Designing a minibinder against a Kordiimonadales RidA family protein

The binder covers a patch of a RidA family protein from Kordiimonadales where helices, loops and a strand meet. Aromatic and aliphatic side chains line the middle of the patch, and charged and polar ones form its rim. All structures and outcomes here come from computation, with none measured in the laboratory.

Target sequence: MRVSNPLARLRMGGVFAALLLMISNVATADGSRQTATPIIPDAQWQKIYEDYGFSPALLIGDTVHVSGIIVRLKGEGTYEERYAAGLRGTFAFLERLIEPTGATLDDIIEMTSFHTDIAKQLPTILSVRKSLMNKPHPAWTAVGTTGLADPNGQTEIKFLIKLKPRATNVGR

Starting binder, 63 residues: MELPFEEMLDDFQSMTGISLPPDLIAEHERIFEDYAATDQSPADEEEYGRRLSEWHKKVLAAQ

The two are predicted to dock like this:
């Protein structure tokens, strides 16, 4: 006779429990991180959260604040091709990170991009972003910088996401 | 199943801004591959977590 281990199923629940937003009536008057929910995709990111002292993303009220993501060159080919591949990798990482919230790339309301070579990079990031998002376009600030934390980094992008309103008593 | 090691490593470097030296990349890859080759039981997950914690201490000490 085989017996299921109910405790093994409970270990899967960390991200699910963190996303049950109906558990708390968040007191937005405090505005503090004590009311926020870190978005931590897996056990490796839990250790990064604990040891490196930052949240990959942080849910407060109906907004998700994402830590900066550095675009790195990926694949082979011209600079433009490798930069475009790196950008697609960055947006793919963002999609995996925000998936527990139910958000998609169309929920991005603001981008800030910090460029190591804005003149060279701007046409490609515009093209890739437009290919991945529907209108209306997000608010966007793009600036040059002398460097990023990673010396191989090309662009760092800060994303702000607004969650869709939760379903309620529709048509009332 | 988790992401391929290359994507997991890229995600880590992209968000932390840390470019890992080859010896730390190789150690992380061994930790990842050893865990992937197990039954991924609760005991295997505990050992994986322990090895990752030690690895992160090395990364942070090198900063």
């Amino acid at each position: 006779m085989r017996v299921s281990n109910p405790l093994a199923r409970l270990r899967m629940g960390g991200v699910f429990a963190a996303l049950l937003l109906m558990i708390s009536n968040v007191a937005t008057a405090d505005g503090s991180r004590q009311t926020a929910t870190p978005i931590i995709p897996d056990a490796q990111w839990q250790k990064i959260y604990e040891d490196y002292g930052f949240s990959p993303a942080l849910l407060i009220g109906d907004t998700v604040h994402v830590s900066g993501i550095i675009v790195r060159l990926k694949g082979e080919g011209t600079y433009e091709e490798r930069y475009a591949a790196g950008l697609r990798g960055t947006f793919a990482f963002l999609e995996r990170l925000i998936e527990p919230t139910g958000a998609t790339l169309d929920d991005i309301i603001e981008m800030t991009s910090f460029h190591t070579d804005i003149a060279k990079q701007l046409p490609t990031i515009l093209s890739v972003r437009k290919s991945l998002m529907n209108k209306p376009h997000p608010a966007w600030t793009a600036v040059g910088t002398t460097g990023l934390a990673d010396p191989n980094g090309q662009t760092e992008i800060k994303f702000l996401i607004k969650l869709k309103p939760r379903a309620t008593n529709v048509g009332r | 199943m988790e992401l391929p090691f290359e994507e997991m490593l890229d995600d880590f470097q992209s968000m932390t801004g840390i470019s890992l030296p080859p010896d730390l990349i190789a150690e992380h890859e061994r930790i990842f591959e050893d865990y992937a080759a197990t039954d991924q039981s609760p005991a295997d997950e505990e050992e994986y977590g322990r090895r990752l914690s030690e690895w992160h201490k090395k990364v942070l000490a090198a900063q």

The binder meets the target mainly through helices 1 and 3. On helix 1, M15 sits in a pocket formed by the target's W45, F54, P56, S67, I69 and F93, while F12 lies against target I48 and Y52. Binder S14 hydrogen-bonds to the backbone of target I70, and binder D10 and D11 form salt bridges with target R72 and R96, respectively. Helix 3 runs along the target helix that carries Q44, K47, I48, D51 and Y52. Each variant is made from, and compared with, the best design so far, called the parent sequence.

1. D11→W + S53→Y is expected to be a much weaker binder. In the parent sequence, D11 pairs with target R96 and rests on F93, while S53 on helix 3 hydrogen-bonds to target K47. The variant cannot be placed reliably on the target. Trading these small polar groups for bulky rings may cost both charge pairing and fit.

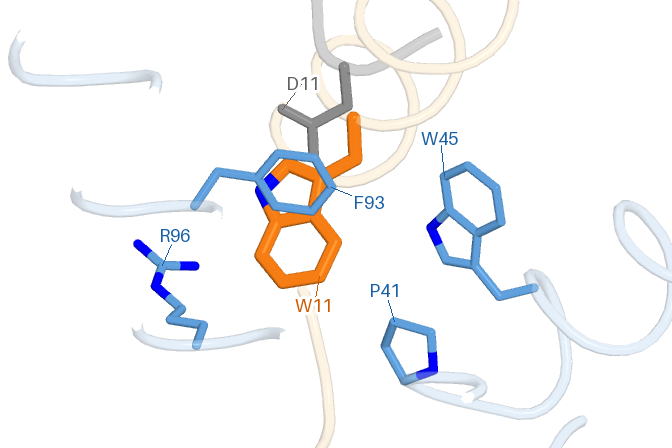
D11→W near target W45, F93 and R96, with the old side chain in gray, the new one in orange and target residues in blue. These views use one predicted model apiece and draw its polar contacts as dashes; the discussion ignores those that don't recur across predictions.

2. D11→I + F12→R is predicted to be very harmful. No dependable binding position emerges, so the explanation rests on chemistry. Isoleucine cannot form the salt bridge to target R96, and arginine brings a charge to the hydrophobic spot beside target I48 and Y52.

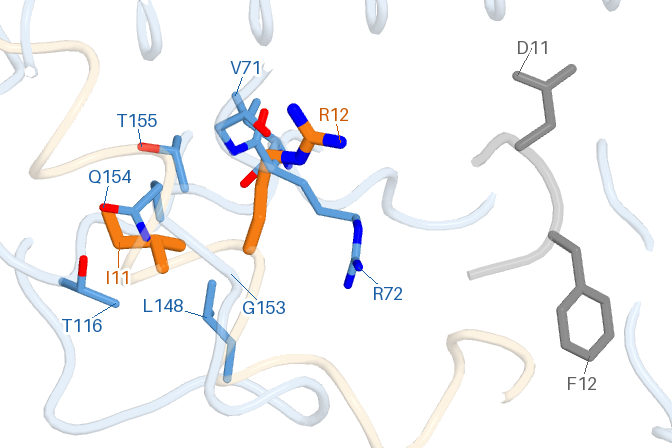
D11→I + F12→R, laid onto the parent sequence's pose, with target residues including V71, R72 and L148.

3. M8→R + H28→Q is expected to give a stronger binder. On helix 1, M8 leans on target Q44, whereas R8 forms a salt bridge with target D42. Position 28, on helix 2, only grazes Q44 with either side chain. Elsewhere, binder E45 and Y48 settle against target A43 and binder S53 bonds to target D51, although the H56 bond to target Y52 and the L60 contact with D51 go. The new charge pair is a plausible cause, but neither swap is tested alone. Both are carried forward into the parent sequence.

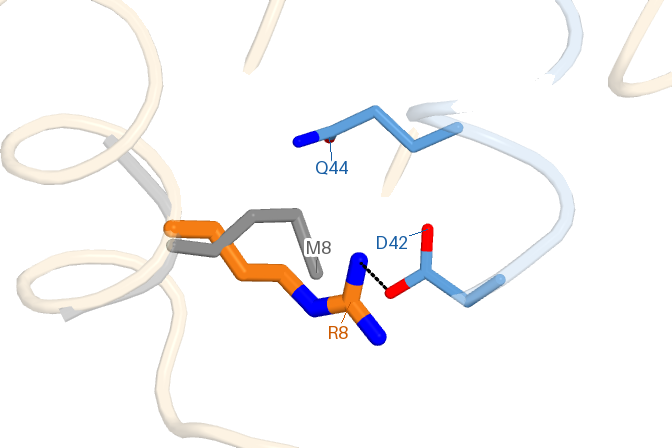
M8→R beside target D42 and Q44.

4. Q13→S + H56→K is predicted to do considerable harm. On helix 1, S13 replaces the glutamine's packing against target R72 with hydrogen bonds. On helix 3, H56 nestles among target K47, I48, D51 and Y52 and bonds to D51, but K56 finds no lasting partner. A flexible positive chain may be a poor substitute for a ring so near K47. Hydrogen bonds from binder S14, G17 and S19 to target I70, D150 and R72, respectively, also disappear.

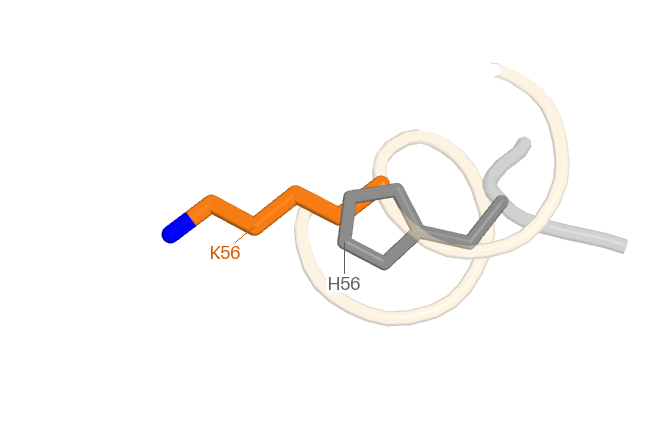
H56→K, with the old binder laid onto the new pose and no target residue close enough to draw.

5. With Q13→Y + S19→T, a far weaker binder is expected. Y13 lies against target R72 as the glutamine does. In the loop after helix 1, S19 hydrogen-bonds to target R72, D150 and N152, while T19 keeps only R72. Threonine's extra methyl may disturb the loop, which would fit the loss of the nearby G17 backbone bond to target D150 and the S14 side-chain bond to target I70.

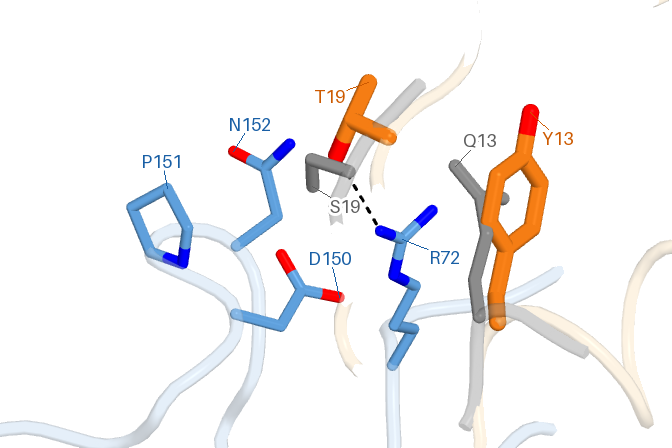
Q13→Y + S19→T near target R72, D150 and N152.

6. Y48→F + H56→K, both on helix 3, is predicted to be very harmful. F48 gives up the tyrosine's contact with target A43, and K56 again fails to engage the target. The binder's S14 side-chain bond and G17 backbone bond are lost too. Lysine at 56 is the common suspect here and in variant 4, though each time it comes with another swap.

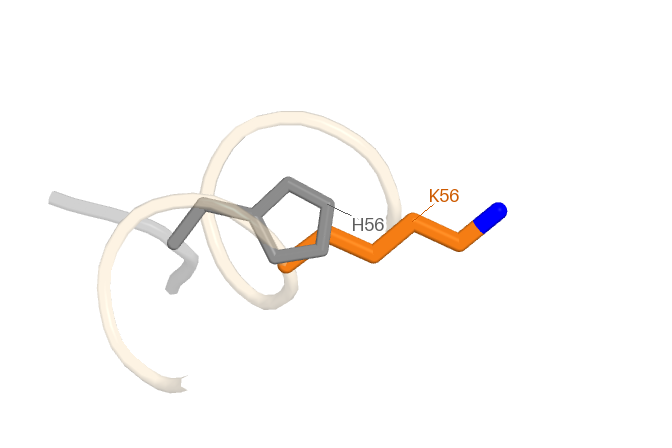
H56→K, shown with the old binder laid onto the new pose, with no target residue near enough to appear.

7. D11→S + L60→F is expected to make a much weaker binder. S11 still touches target F93 and adds a hydrogen bond to W45, but the salt bridge to R96 is gone, and binder L3 moves from R96 to target P41 and D42. Near the end of helix 3, F60 only brushes target Y52, where leucine packs against it. The new bond apparently cannot make up for the lost charge pair and packing.

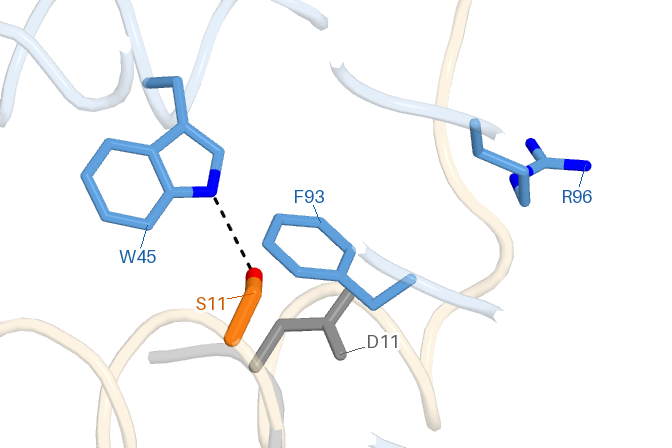
D11→S beside target W45, F93 and R96.

8. W55→F + L60→M is predicted to be helpful. Position 55 on helix 3 makes no persistent target contact before or after, and M60 rests on target Y52 as leucine does. Binder I18 loses its contact with Y52. These contacts do not explain the gain, which might reflect methionine's flexibility or altered packing within the binder. Both swaps join the parent sequence.

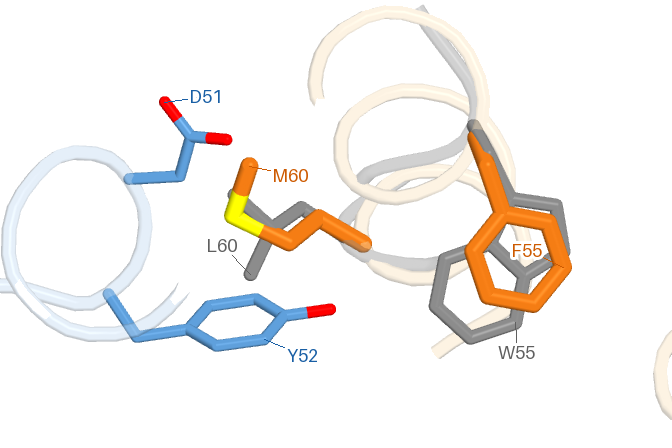
W55→F + L60→M with target D51 and Y52.

9. Q13→W + M15→N is predicted to be severely harmful. In the parent sequence, Q13 lies against target R72 and M15 fills the central pocket, but the variant has no trustworthy docked arrangement. Burying a short polar amide among target W45, F54 and F93 is probably costly, and the bulky tryptophan may add to the damage.

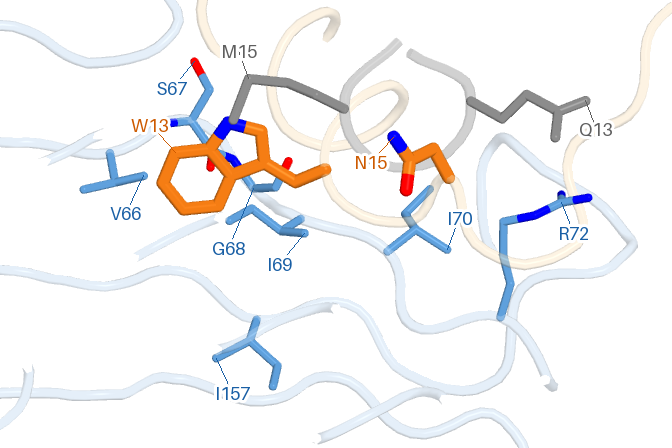
Q13→W + M15→N, laid onto the parent sequence's pose, with target residues including S67, I69 and R72.

10. L3→S + S14→N is expected to be a weaker binder. In the binder's opening loop, S3 loses the leucine's contact with target R96. N14 keeps the backbone-to-backbone bond with target I70, but its side chain merely touches I70 where the serine hydroxyl makes a hydrogen bond. A new salt bridge from binder E2 to target K74 does not appear to compensate.

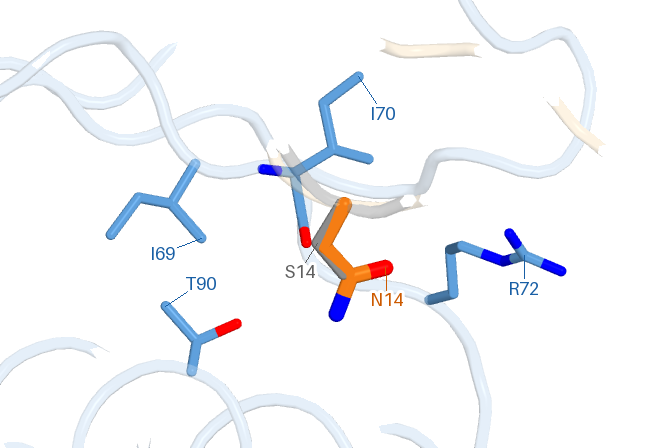
S14→N near target I69, I70 and R72.

11. For R8→Y + F12→P, the prediction is a much weaker binder. The variant's position on the target is uncertain. Tyrosine lacks the charge that pairs with target D42, and proline removes the ring that covers target I48 and Y52. Having no backbone NH, proline probably also distorts helix 1.

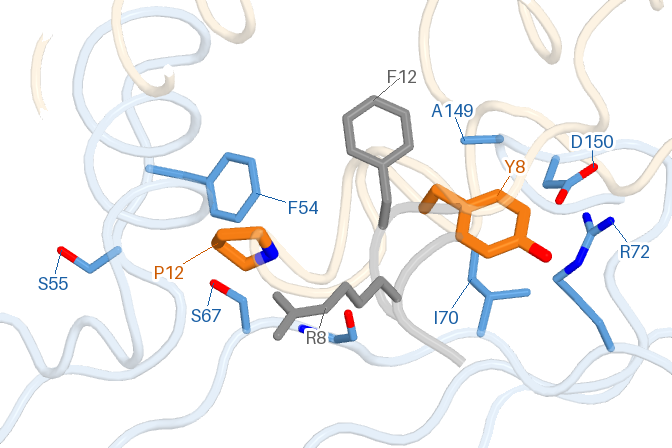
R8→Y + F12→P, laid onto the parent sequence's pose, with target residues including F54, I70 and D150.

12. R8→Y + S53→R is predicted to be harmful. Y8 trades the salt bridge with target D42 for packing and a hydrogen bond at Q44. R53 loses the serine's bond to target D51 and sits close to K47, where like charges probably repel. Since this variant also carries Y8, the larger drop in variant 11 points toward the proline.

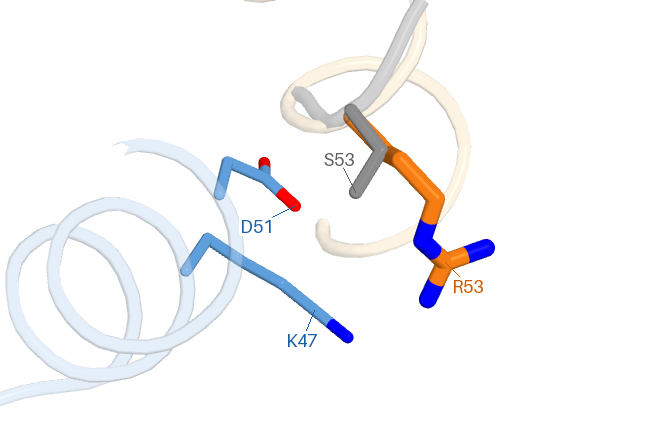
S53→R beside target K47 and D51.

13. F12→Y + S19→N is expected to yield a far weaker binder. Y12 leaves target Y52, lies against Q44, W45 and I48, and hydrogen-bonds to D42, suggesting that the hydroxyl draws the ring toward a polar partner. N19 keeps the bond to target D150 but loses R72 and N152. The binder's S14 side-chain bond and G17 backbone bond also go, so local gains come with wider losses.

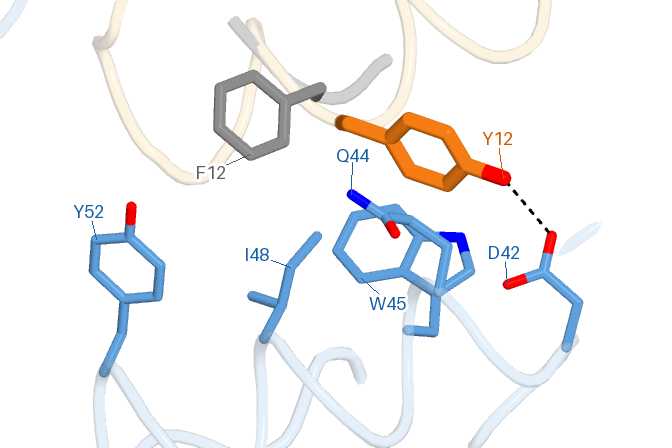
F12→Y among target D42, Q44, W45, I48 and Y52.

14. T16→V + G49→W is predicted to be very harmful. At the end of helix 1, V16 touches target Y52 and F54 just as threonine does. On helix 3, G49 scarcely reaches target K47, while W49 presses on Q44. The large ring may shift the binder, since R8 loses target D42 and the S14 side chain loses its bond to target I70. A role for the missing threonine hydroxyl cannot be excluded.

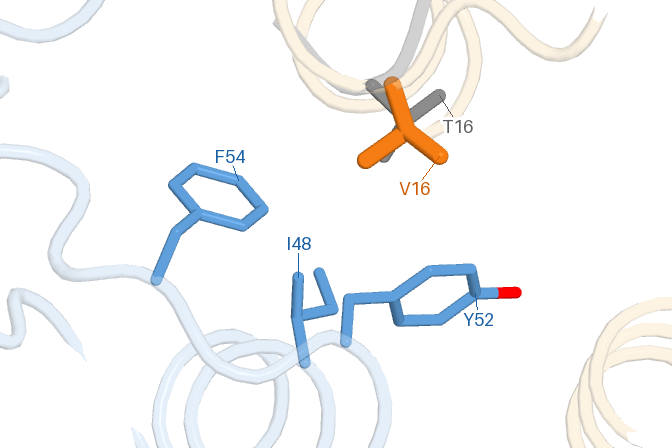
T16→V near target I48, Y52 and F54.

15. F12→L + M15→L is expected to be a much weaker binder. L12 contacts target Q44, W45 and I48 but misses Y52, while L15 touches the same pocket residues as methionine. The contacts alone hardly explain so large a drop. Shape may matter, because branched leucine reproduces neither a flat ring nor methionine's slender chain.

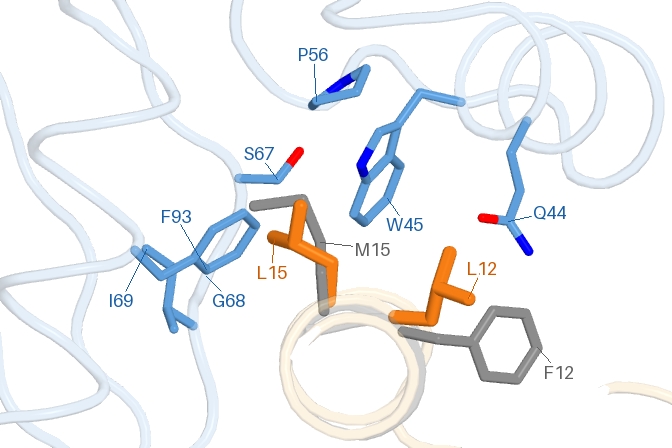
F12→L + M15→L with target residues including Q44, W45, I69 and F93.

16. S14→A + H56→F is predicted to be harmful. A14 retains the backbone pairing with target I70 but has no hydroxyl to bond with. F56 stays against target K47, I48 and Y52 but loses D51. The drop is smaller than in either K56 variant, perhaps because a ring preserves the packing. It also suggests that losing the S14 side-chain bond does not by itself explain the steeper falls elsewhere.

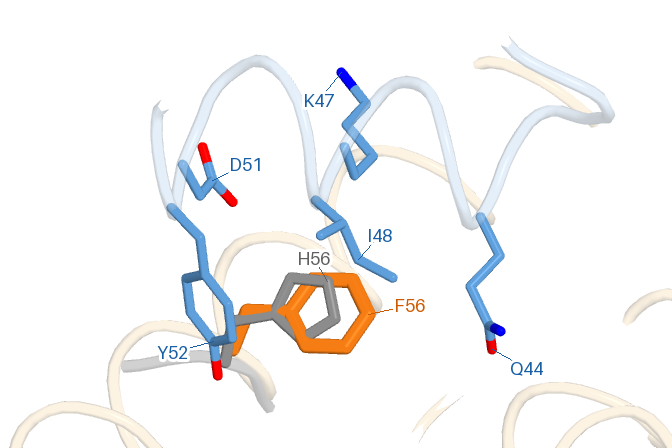
H56→F among target Q44, K47, I48, D51 and Y52.

17. From L3→F + Y48→F, a weaker binder is expected. F3 does not hold the leucine's place against target R96, and F48 only skims target A43. Binder R8 also loses its salt bridge to target D42, and binder E45 and L52 lose contact with target A43 and Q44, respectively. This edge of the interface may be seated less well.

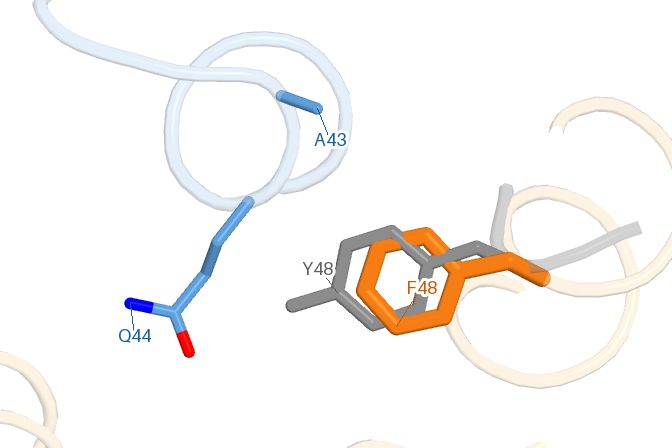
Y48→F beside target A43 and Q44.

18. R8→A + G49→A is predicted to be harmful. A8 cannot pair with target D42 and makes only glancing contact with Q44. A49 gains packing against target K47, but this seems too little to offset the lost salt bridge.

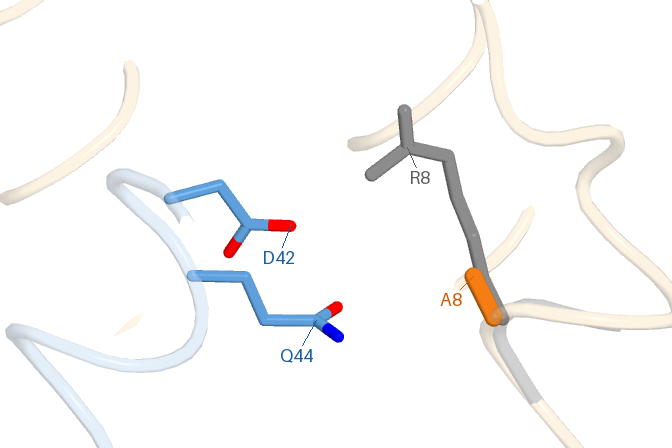
R8→A near target D42 and Q44.

The best design is variant 8, which carries M8→R + H28→Q + W55→F + L60→M. It is expected to be a much stronger binder than the starting design, and its interface is predicted with confidence.

Final sequence: MELPFEERLDDFQSMTGISLPPDLIAEQERIFEDYAATDQSPADEEEYGRRLSEFHKKVMAAQ

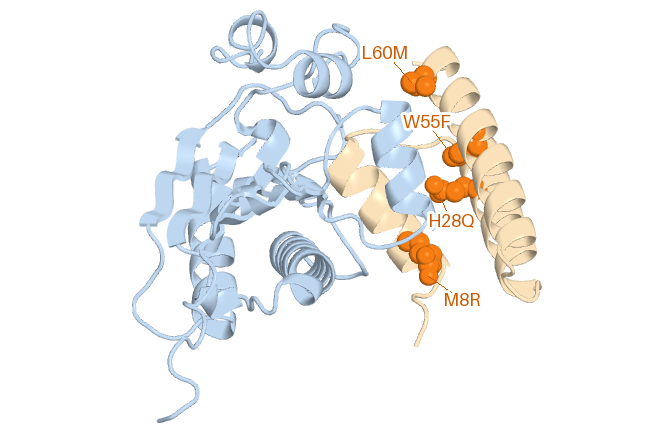
The final complex, with the target in pale blue, the binder in pale orange and side chains that differ from the start as orange spheres.

Because swaps always come in pairs, preferences at single positions are inferences. At the centre, the predictions favor hydrophobic side chains of a particular shape on helix 1: methionine at 15 for the pocket around target W45, F54 and F93, and phenylalanine at 12 against target I48 and Y52. At the rim they favor complementary charges, with arginine at 8 facing target D42 and aspartate at 11 facing target R96, which binder L3 also touches. Serines at 14 and 19 suit the target's I70 backbone and its R72, D150 and N152 cluster, respectively.

On helix 3, the predictions favor histidine at 56, which combines ring packing with a bond to target D51, along with tyrosine at 48, a small polar residue at 53, and F55 together with M60. They disfavor proline within helix 1, polar residues or leucines at 12 and 15, loss of charge at 8 or 11, larger side chains at 14, 19 or 49, and positive charges at 53 or 56 near target K47.